The binder covered a surface of exposed strand edges and adjoining loops on a PRC-barrel domain-containing protein from Pyrococcus kukulkanii. All structures and binding outcomes here were predicted computationally, and none was measured in an assay.

Target: MKVRASRLRDKRVVTTAGLVLGEVYDILVDEKNGDVVAFLVDPTDEAKRILRPEKDGLLVVPSHTFVSVGDVLVIDHNSYLAHMHKLGKVVSNVL

Starting 89-residue minibinder: MSRLIRLRRLEERLAAAGVTDVGVLLWTEPDGRPRALILVRRRAPDGRPVFRPFSLDRGRALEAEVTVDDPDDPRLEARARAAWERYRA

In silico complex, binder last:
């Protein structure tokens, strides 16, 4: 799997459960070693009903949830939701 | 001081320093982790793109070069990994 970063921008992001998170807006890189730390995702309205974005309106998707990239970027659903739950960023629909 | 930077901002900083054609090659380690190598593109005399790994620590391109016409080239990962391992050694 090989992709230029410029071709990652605007790529659709989906989870393994079929939830469409949005499109890749940017990438967070560790400037000391070049590692990809996270994908910054411009969320869909559906995603925002479930997940609370950061102040800038983006979802931070940690690289450890990465599964694959092709026509879309695939994220492990359970790993990502657990991550967001620990951060208190899962929106409750009960109230 | 943050160790993390957005790729868009890194590209802006490099452009201000005269480094205008930056790419990131994403590949998967055998353990499934994604890795990135920041590459600076230039054109060879024959017009084909040539990529050099960029060292963030040193603020400059390394001497090793990776020649690719196409980011979907199946050899790109092996070449980029070899360049990265040479840099890290």

Initially, the binder's first strand paired with the target around Val29 and its second around Val3. In each round, a script applied swaps to the incumbent, the best design so far. Residues below are the binder's unless assigned to the target.

## Round 1

With p.Arg35Asn/p.Asp69Lys/p.Asp73Tyr introduced, predicted affinity held about steady, and the incumbent stayed. Asn35 gave up arginine's salt bridge to target Asp35, while positions 69 and 73 remained without stable contacts. The bridge seemed dispensable, although new packing by Leu7, Leu37 and Ile38 may have compensated.

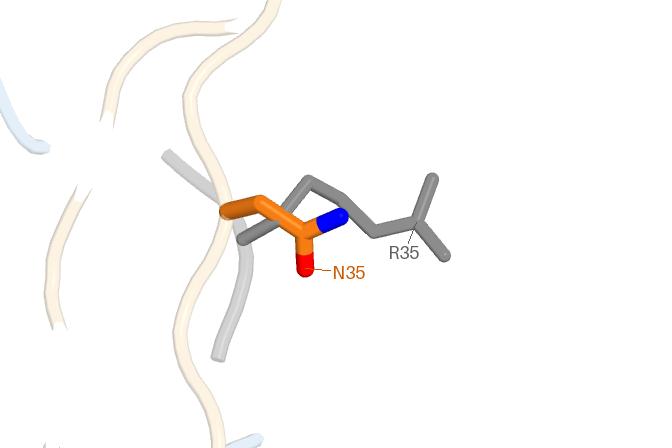
p.Arg35Asn, with the old binder overlaid on the new pose (old side chain gray, new orange; target residues are blue in close-ups, but none was near enough here). The close-ups each come from a single predicted structure, whose polar contacts are dashed; some don't hold up in repeat predictions, and the text doesn't count them.

## Round 2

Against the incumbent, p.Gly23Tyr/p.Leu26Phe won on predicted affinity and replaced it. Both swaps lay in the second strand. Tyr23 covered target Lys2, Val3 and Arg4, hydrogen-bonding to the last, where glycine had made no lasting contact. Leu26 had offered only backbone pairing with target Val3; Phe26 paired with target Met1 and nestled among target Val3, Leu8, Phe39, Phe66 and Val69. Either ring could have helped by burying nonpolar surface.

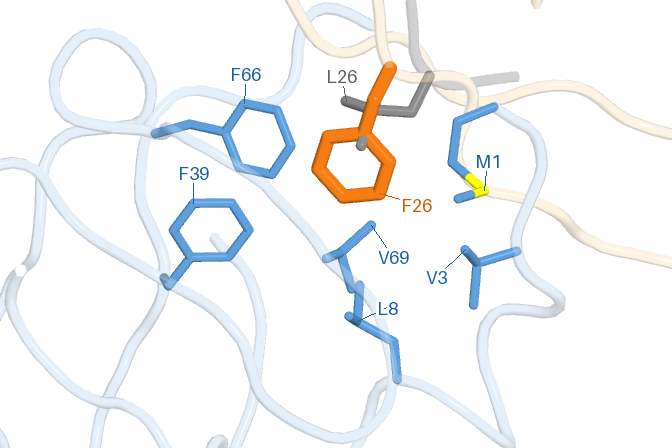
p.Leu26Phe, with the old binder overlaid on the new pose, beside target Met1, Val3, Leu8, Phe39, Phe66 and Val69.

## Round 3

For p.Val22Arg/p.Leu56His, the call was that predicted binding fell sharply. Val22 had paired with and rested against target Ala5, and loop residue Leu56 had touched target Glu31. The variant could not be placed reliably, so neither swap could be singled out.

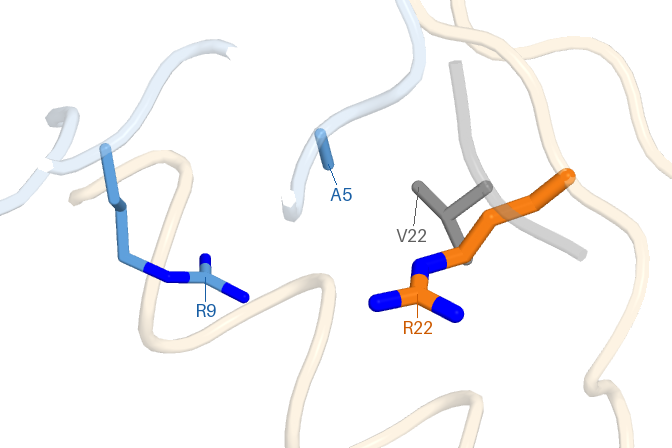
p.Val22Arg, overlaid on the earlier design's pose, near target Ala5 and Arg9.

## Round 4

With p.Phe26Val/p.Pro34Arg in place, the binder plausibly bound worse, according to the prediction. Val26 kept its backbone pairing but reached only Phe66 of the target's hydrophobic patch. In a loop, Arg34 exchanged proline's contact with target His64 for target Val67 and hydrogen-bonded to the target Phe66 backbone. Underfilling the patch was the likelier cost.

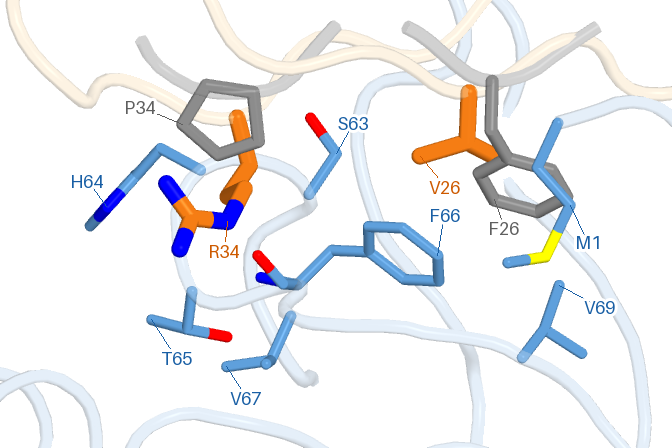
p.Phe26Val/p.Pro34Arg beside target Met1, His64, Phe66, Val67 and Val69.

## Round 5

Modelled next, p.Ile5Val/p.Arg13Lys appeared to leave binding essentially unaffected and was not retained. Val5 preserved the first strand's backbone bond to target Val29 but no longer packed against it. Lys13, in the first helix, lost arginine's salt bridge to target Glu31. Neither lost contact seemed essential.

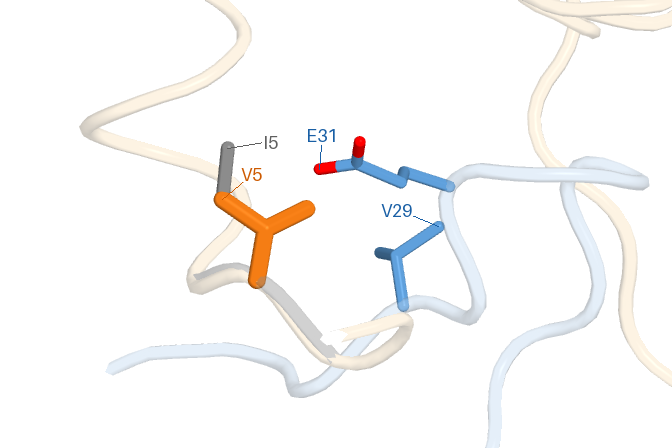
p.Ile5Val beside target Val29 and Glu31.

## Round 6

The p.Leu25Val/p.Ala36Gly swaps rendered the binder neither more nor less potent in the prediction, leaving the incumbent in place. Val25 settled against target Lys2, which leucine had only grazed. In the third strand, Gly36 kept the backbone bond to target Val36 but lost alanine's packing. These small changes may have cancelled.

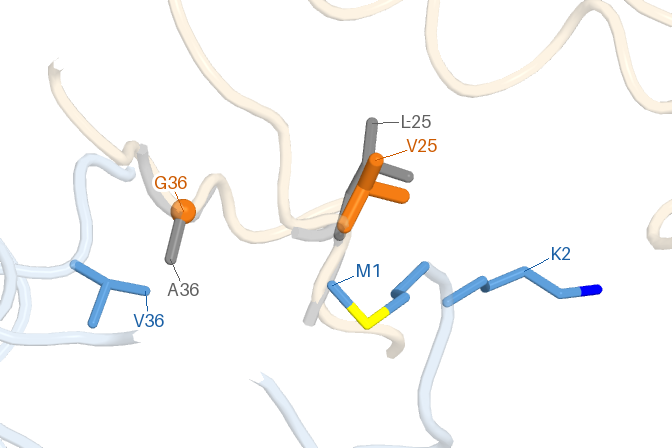
p.Leu25Val/p.Ala36Gly beside target Met1, Lys2 and Val36.

## Round 7

With p.Ile5Leu/p.Asp21Tyr introduced, predicted affinity dropped steeply. No dependable pose emerged, so the cause remained uncertain. Tyrosine removed the charge behind Asp21's salt bridge to target Arg4, and leucine removed the strand-favoring beta branch beside target Val29.

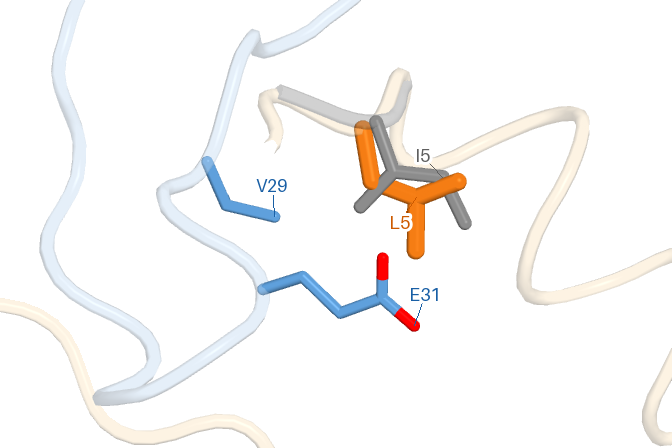
p.Ile5Leu beside target Val29 and Glu31.

## Round 8

The p.Ile38Val/p.Phe54Tyr/p.Leu56Val variant beat the incumbent on predicted affinity and succeeded it. Val38 retained the third strand's contact with target Val29 and backbone bond to target Gly34, while trading packing on target Val36 for Gly34. Loop positions 54 and 56 had both leaned on target Glu31; Tyr54 now only brushed that region, whereas Val56 packed and backbone-bonded with target Lys32. A closer fit to this target loop may have helped.

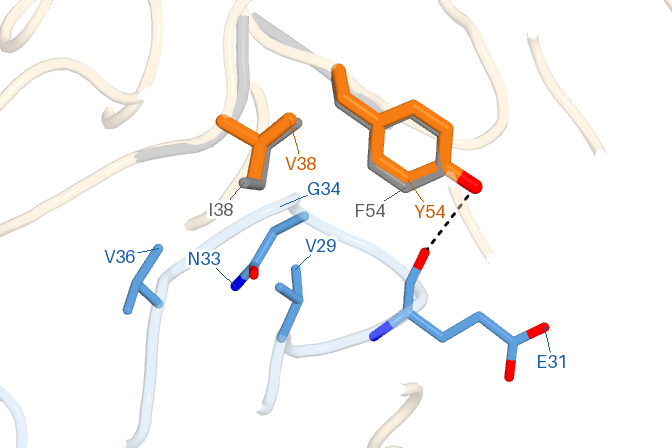
p.Ile38Val/p.Phe54Tyr beside target Val29, Glu31, Asn33, Gly34 and Val36.

## Round 9

The call for p.Ala36Ile/p.Arg41Gln was that predicted binding went up, and both swaps were carried forward. Ile36 extended beyond target Val36, alanine's only partner, to target Phe39, Ser63 and Phe66. Gln41 made no stable contact but removed a positive charge near target Arg4. Added burial and reduced repulsion were both plausible contributors, though Val56 lost its backbone bond.

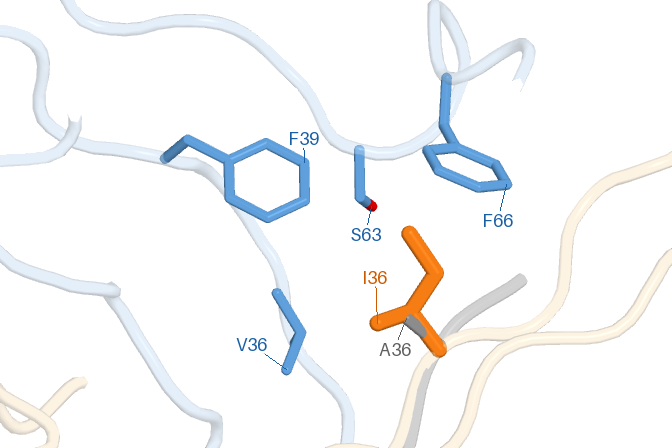
p.Ala36Ile beside target Val36, Phe39, Ser63 and Phe66.

## Round 10

Carrying p.Arg6Lys/p.Asp21Leu/p.Leu25Phe, the binder was expected to bind far worse. Lys6 lost arginine's salt bridge to target Asp56, and Leu21 touched target Ala5 instead of bridging to target Arg4. Phe25, like leucine, lay against target Lys2. The pose shifted and Phe26 left target Phe66, perhaps because those charge pairs had anchored the binder.

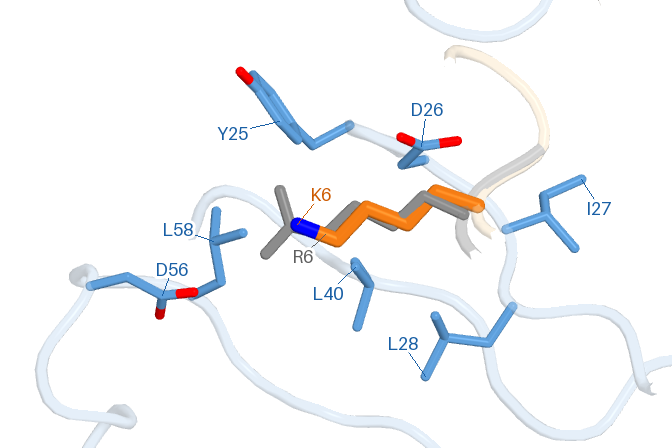
p.Arg6Lys beside target Asp26, Leu28, Leu40 and Asp56.

## Round 11

When modelled, p.Leu4Phe/p.Glu11Asp/p.Leu37Asn appeared to impair binding. Phe4 added target Leu28 and Asp30 to leucine's contact with target Val37, Asp11 kept the salt bridge to target Arg9, and Asn37 gained a hydrogen bond to target Asp35. These contacts did not explain the decline; losses nearby, including Ser2's hydrogen bond to target Asp30, may have contributed.

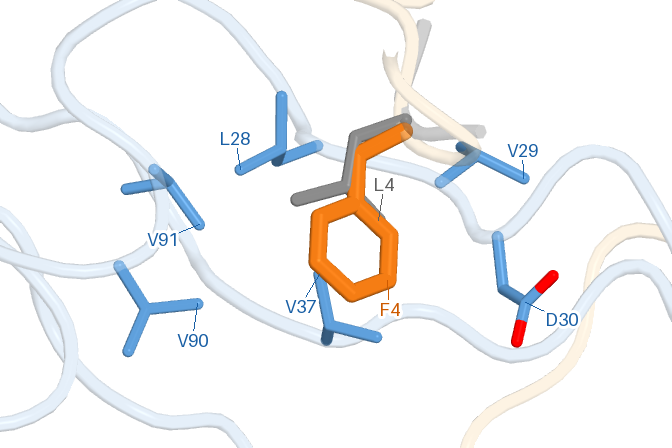
p.Leu4Phe beside target Leu28, Val29, Asp30 and Val37.

## Round 12

The p.Arg8Thr/p.Ser55Ile swaps left predicted potency about the same and were not kept. In the first helix, Thr8 replaced arginine's salt bridge to target Asp26 with a hydrogen bond and removed a like charge beside target Arg9, possibly an even trade. Ile55 lost serine's contact with target Asn33.

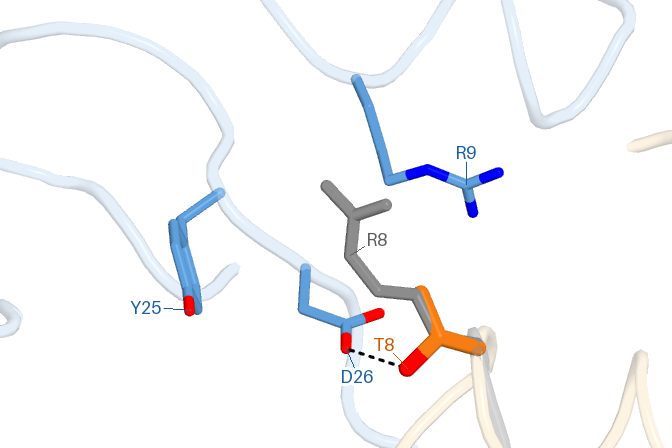
p.Arg8Thr beside target Arg9, Tyr25 and Asp26.

## Round 13

With p.Asp21Glu/p.Thr28Pro/p.Leu37Ile introduced, predicted affinity rose, giving a new incumbent. Glu21 preserved the salt bridge to target Arg4, position 28 still had no stable contact, and Ile37 skimmed the target as leucine had. The contacts did not explain the gain, although proline might have stiffened its loop and isoleucine suited its strand.

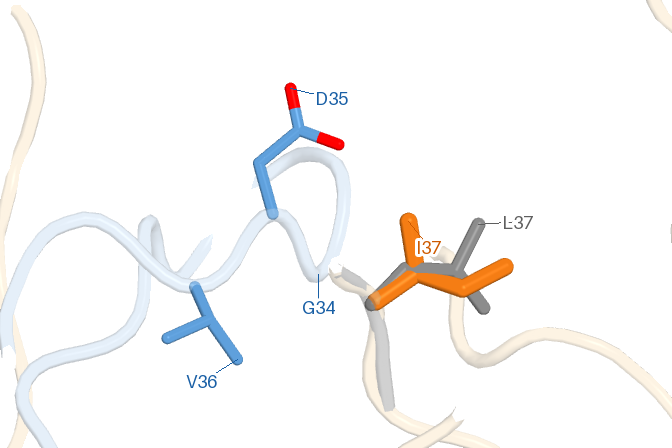
p.Leu37Ile beside target Gly34, Asp35 and Val36.

## Round 14

Against the incumbent, p.Ala15Glu/p.Val24Ile lost on predicted affinity. Helical position 15 stayed off the interface. Ile24 kept valine's pairing with target Val3 and packing on target Leu8, and also reached target Val36. Crowding was conceivable, but the contacts offered no clear cause.

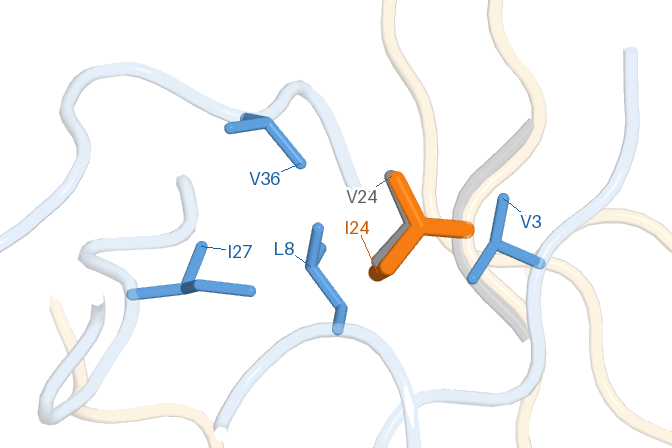
p.Val24Ile beside target Val3, Leu8, Ile27 and Val36.

## Round 15

For p.Leu7Ser/p.Tyr23Leu/p.Val38Ala, predicted binding was sharply down. Ser7 gained hydrogen bonds to target Arg9 and Asp26 but lost leucine's packing on target Ala5 and Val29. Leu23 retained only target Arg4 among tyrosine's partners, and Ala38 disengaged from target Val29 and Gly34. The new polar bonds apparently could not replace so much packing.

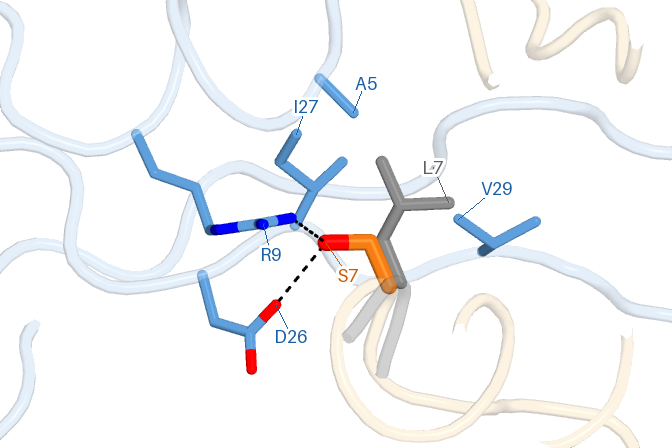
p.Leu7Ser beside target Ala5, Arg9, Asp26, Ile27 and Val29.

## Round 16

With p.Phe51Tyr/p.Glu77Asn in place, the prediction pointed to weaker binding. Tyr51, in the fourth strand, lost phenylalanine's contact with target Lys2. Asn77, in the third helix, scarcely reached target Met1 and lacked glutamate's hydrogen bonds to the target's Met1 and Lys2 backbone. The hold on the target's N-terminus had probably loosened.

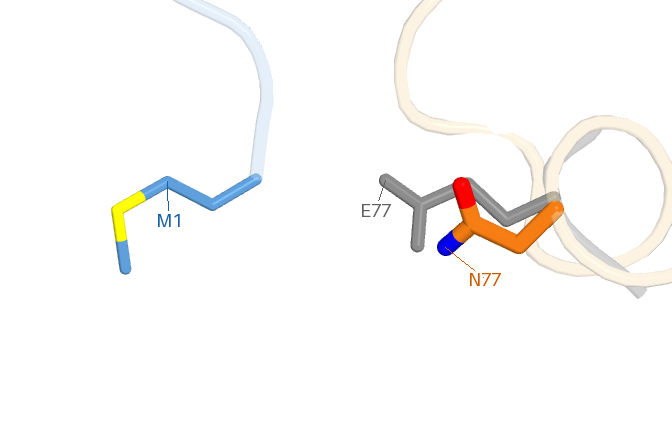
p.Glu77Asn, with the old binder overlaid on the new pose, beside target Met1.

## Round 17

In the model, p.Leu7Arg/p.Ile36Gln/p.Tyr54Trp appeared to impair binding severely. Arg7 formed a salt bridge with target Asp26 but left target Val29, and Gln36 lost target Phe39 and Phe66. Trp54 exchanged tyrosine's hydrogen bond to the target Glu31 backbone for broader packing. Polar side chains at two hydrophobic sites were the likeliest problem.

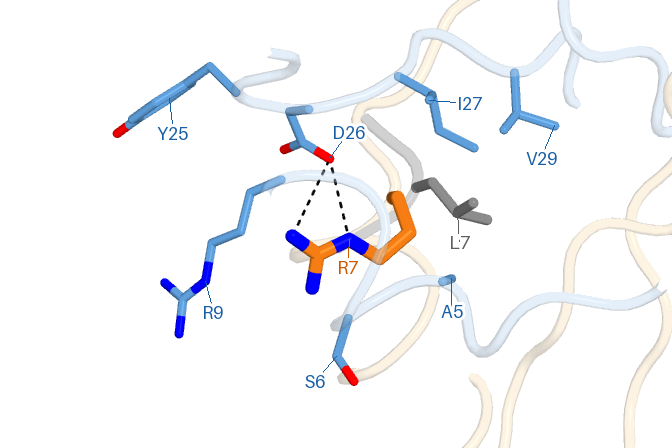
p.Leu7Arg beside target Ala5, Arg9, Asp26, Ile27 and Val29.

## The resulting design

The round 13 variant was the best overall, combining the swaps from rounds 2, 8, 9 and 13. It had a confidently modelled interface and was predicted to bind far better than the starting design.

Final sequence: MSRLIRLRRLEERLAAAGVTEVYVLFWPEPDGRPRIIVLVQRRAPDGRPVFRPYSVDRGRALEAEVTVDDPDDPRLEARARAAWERYRA

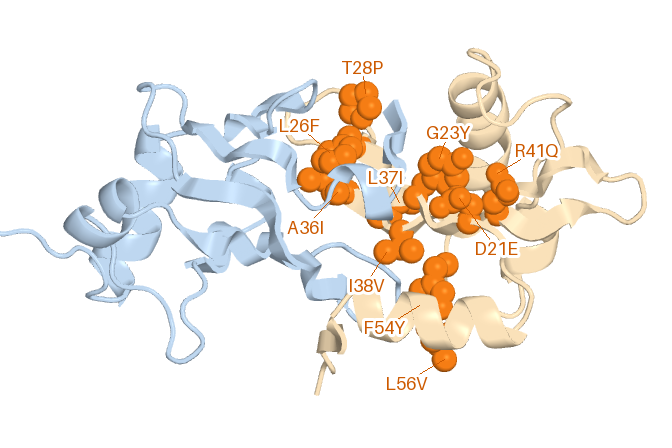
The final complex, with the target pale blue, the binder pale orange and side chains differing from the start as orange spheres.

Because swaps always came in groups, preferences at single positions remained inferences. The predictions favored backbone pairing along three target stretches: Met1 to Ala5, Ile27 to Glu31, and Gly34 to Val36. They also favored hydrophobic side chains between these edges, with Phe26 and Ile36 against target Phe39 and Phe66, and Leu7 and Val38 against target Val29.

Around the rim, the favored arrangement placed Tyr23 and an acidic residue at 21 beside target Arg4, Gln41 in place of a competing positive charge, Arg6 opposite target Asp56, and Phe51 and Glu77 at the target's N-terminus. The salt bridges from positions 8, 13 and 35 appeared replaceable. The predictions argued against polar residues at 7, glutamine at 36, small side chains such as valine at 26 or alanine at 38, and loss of the negative charge at 21.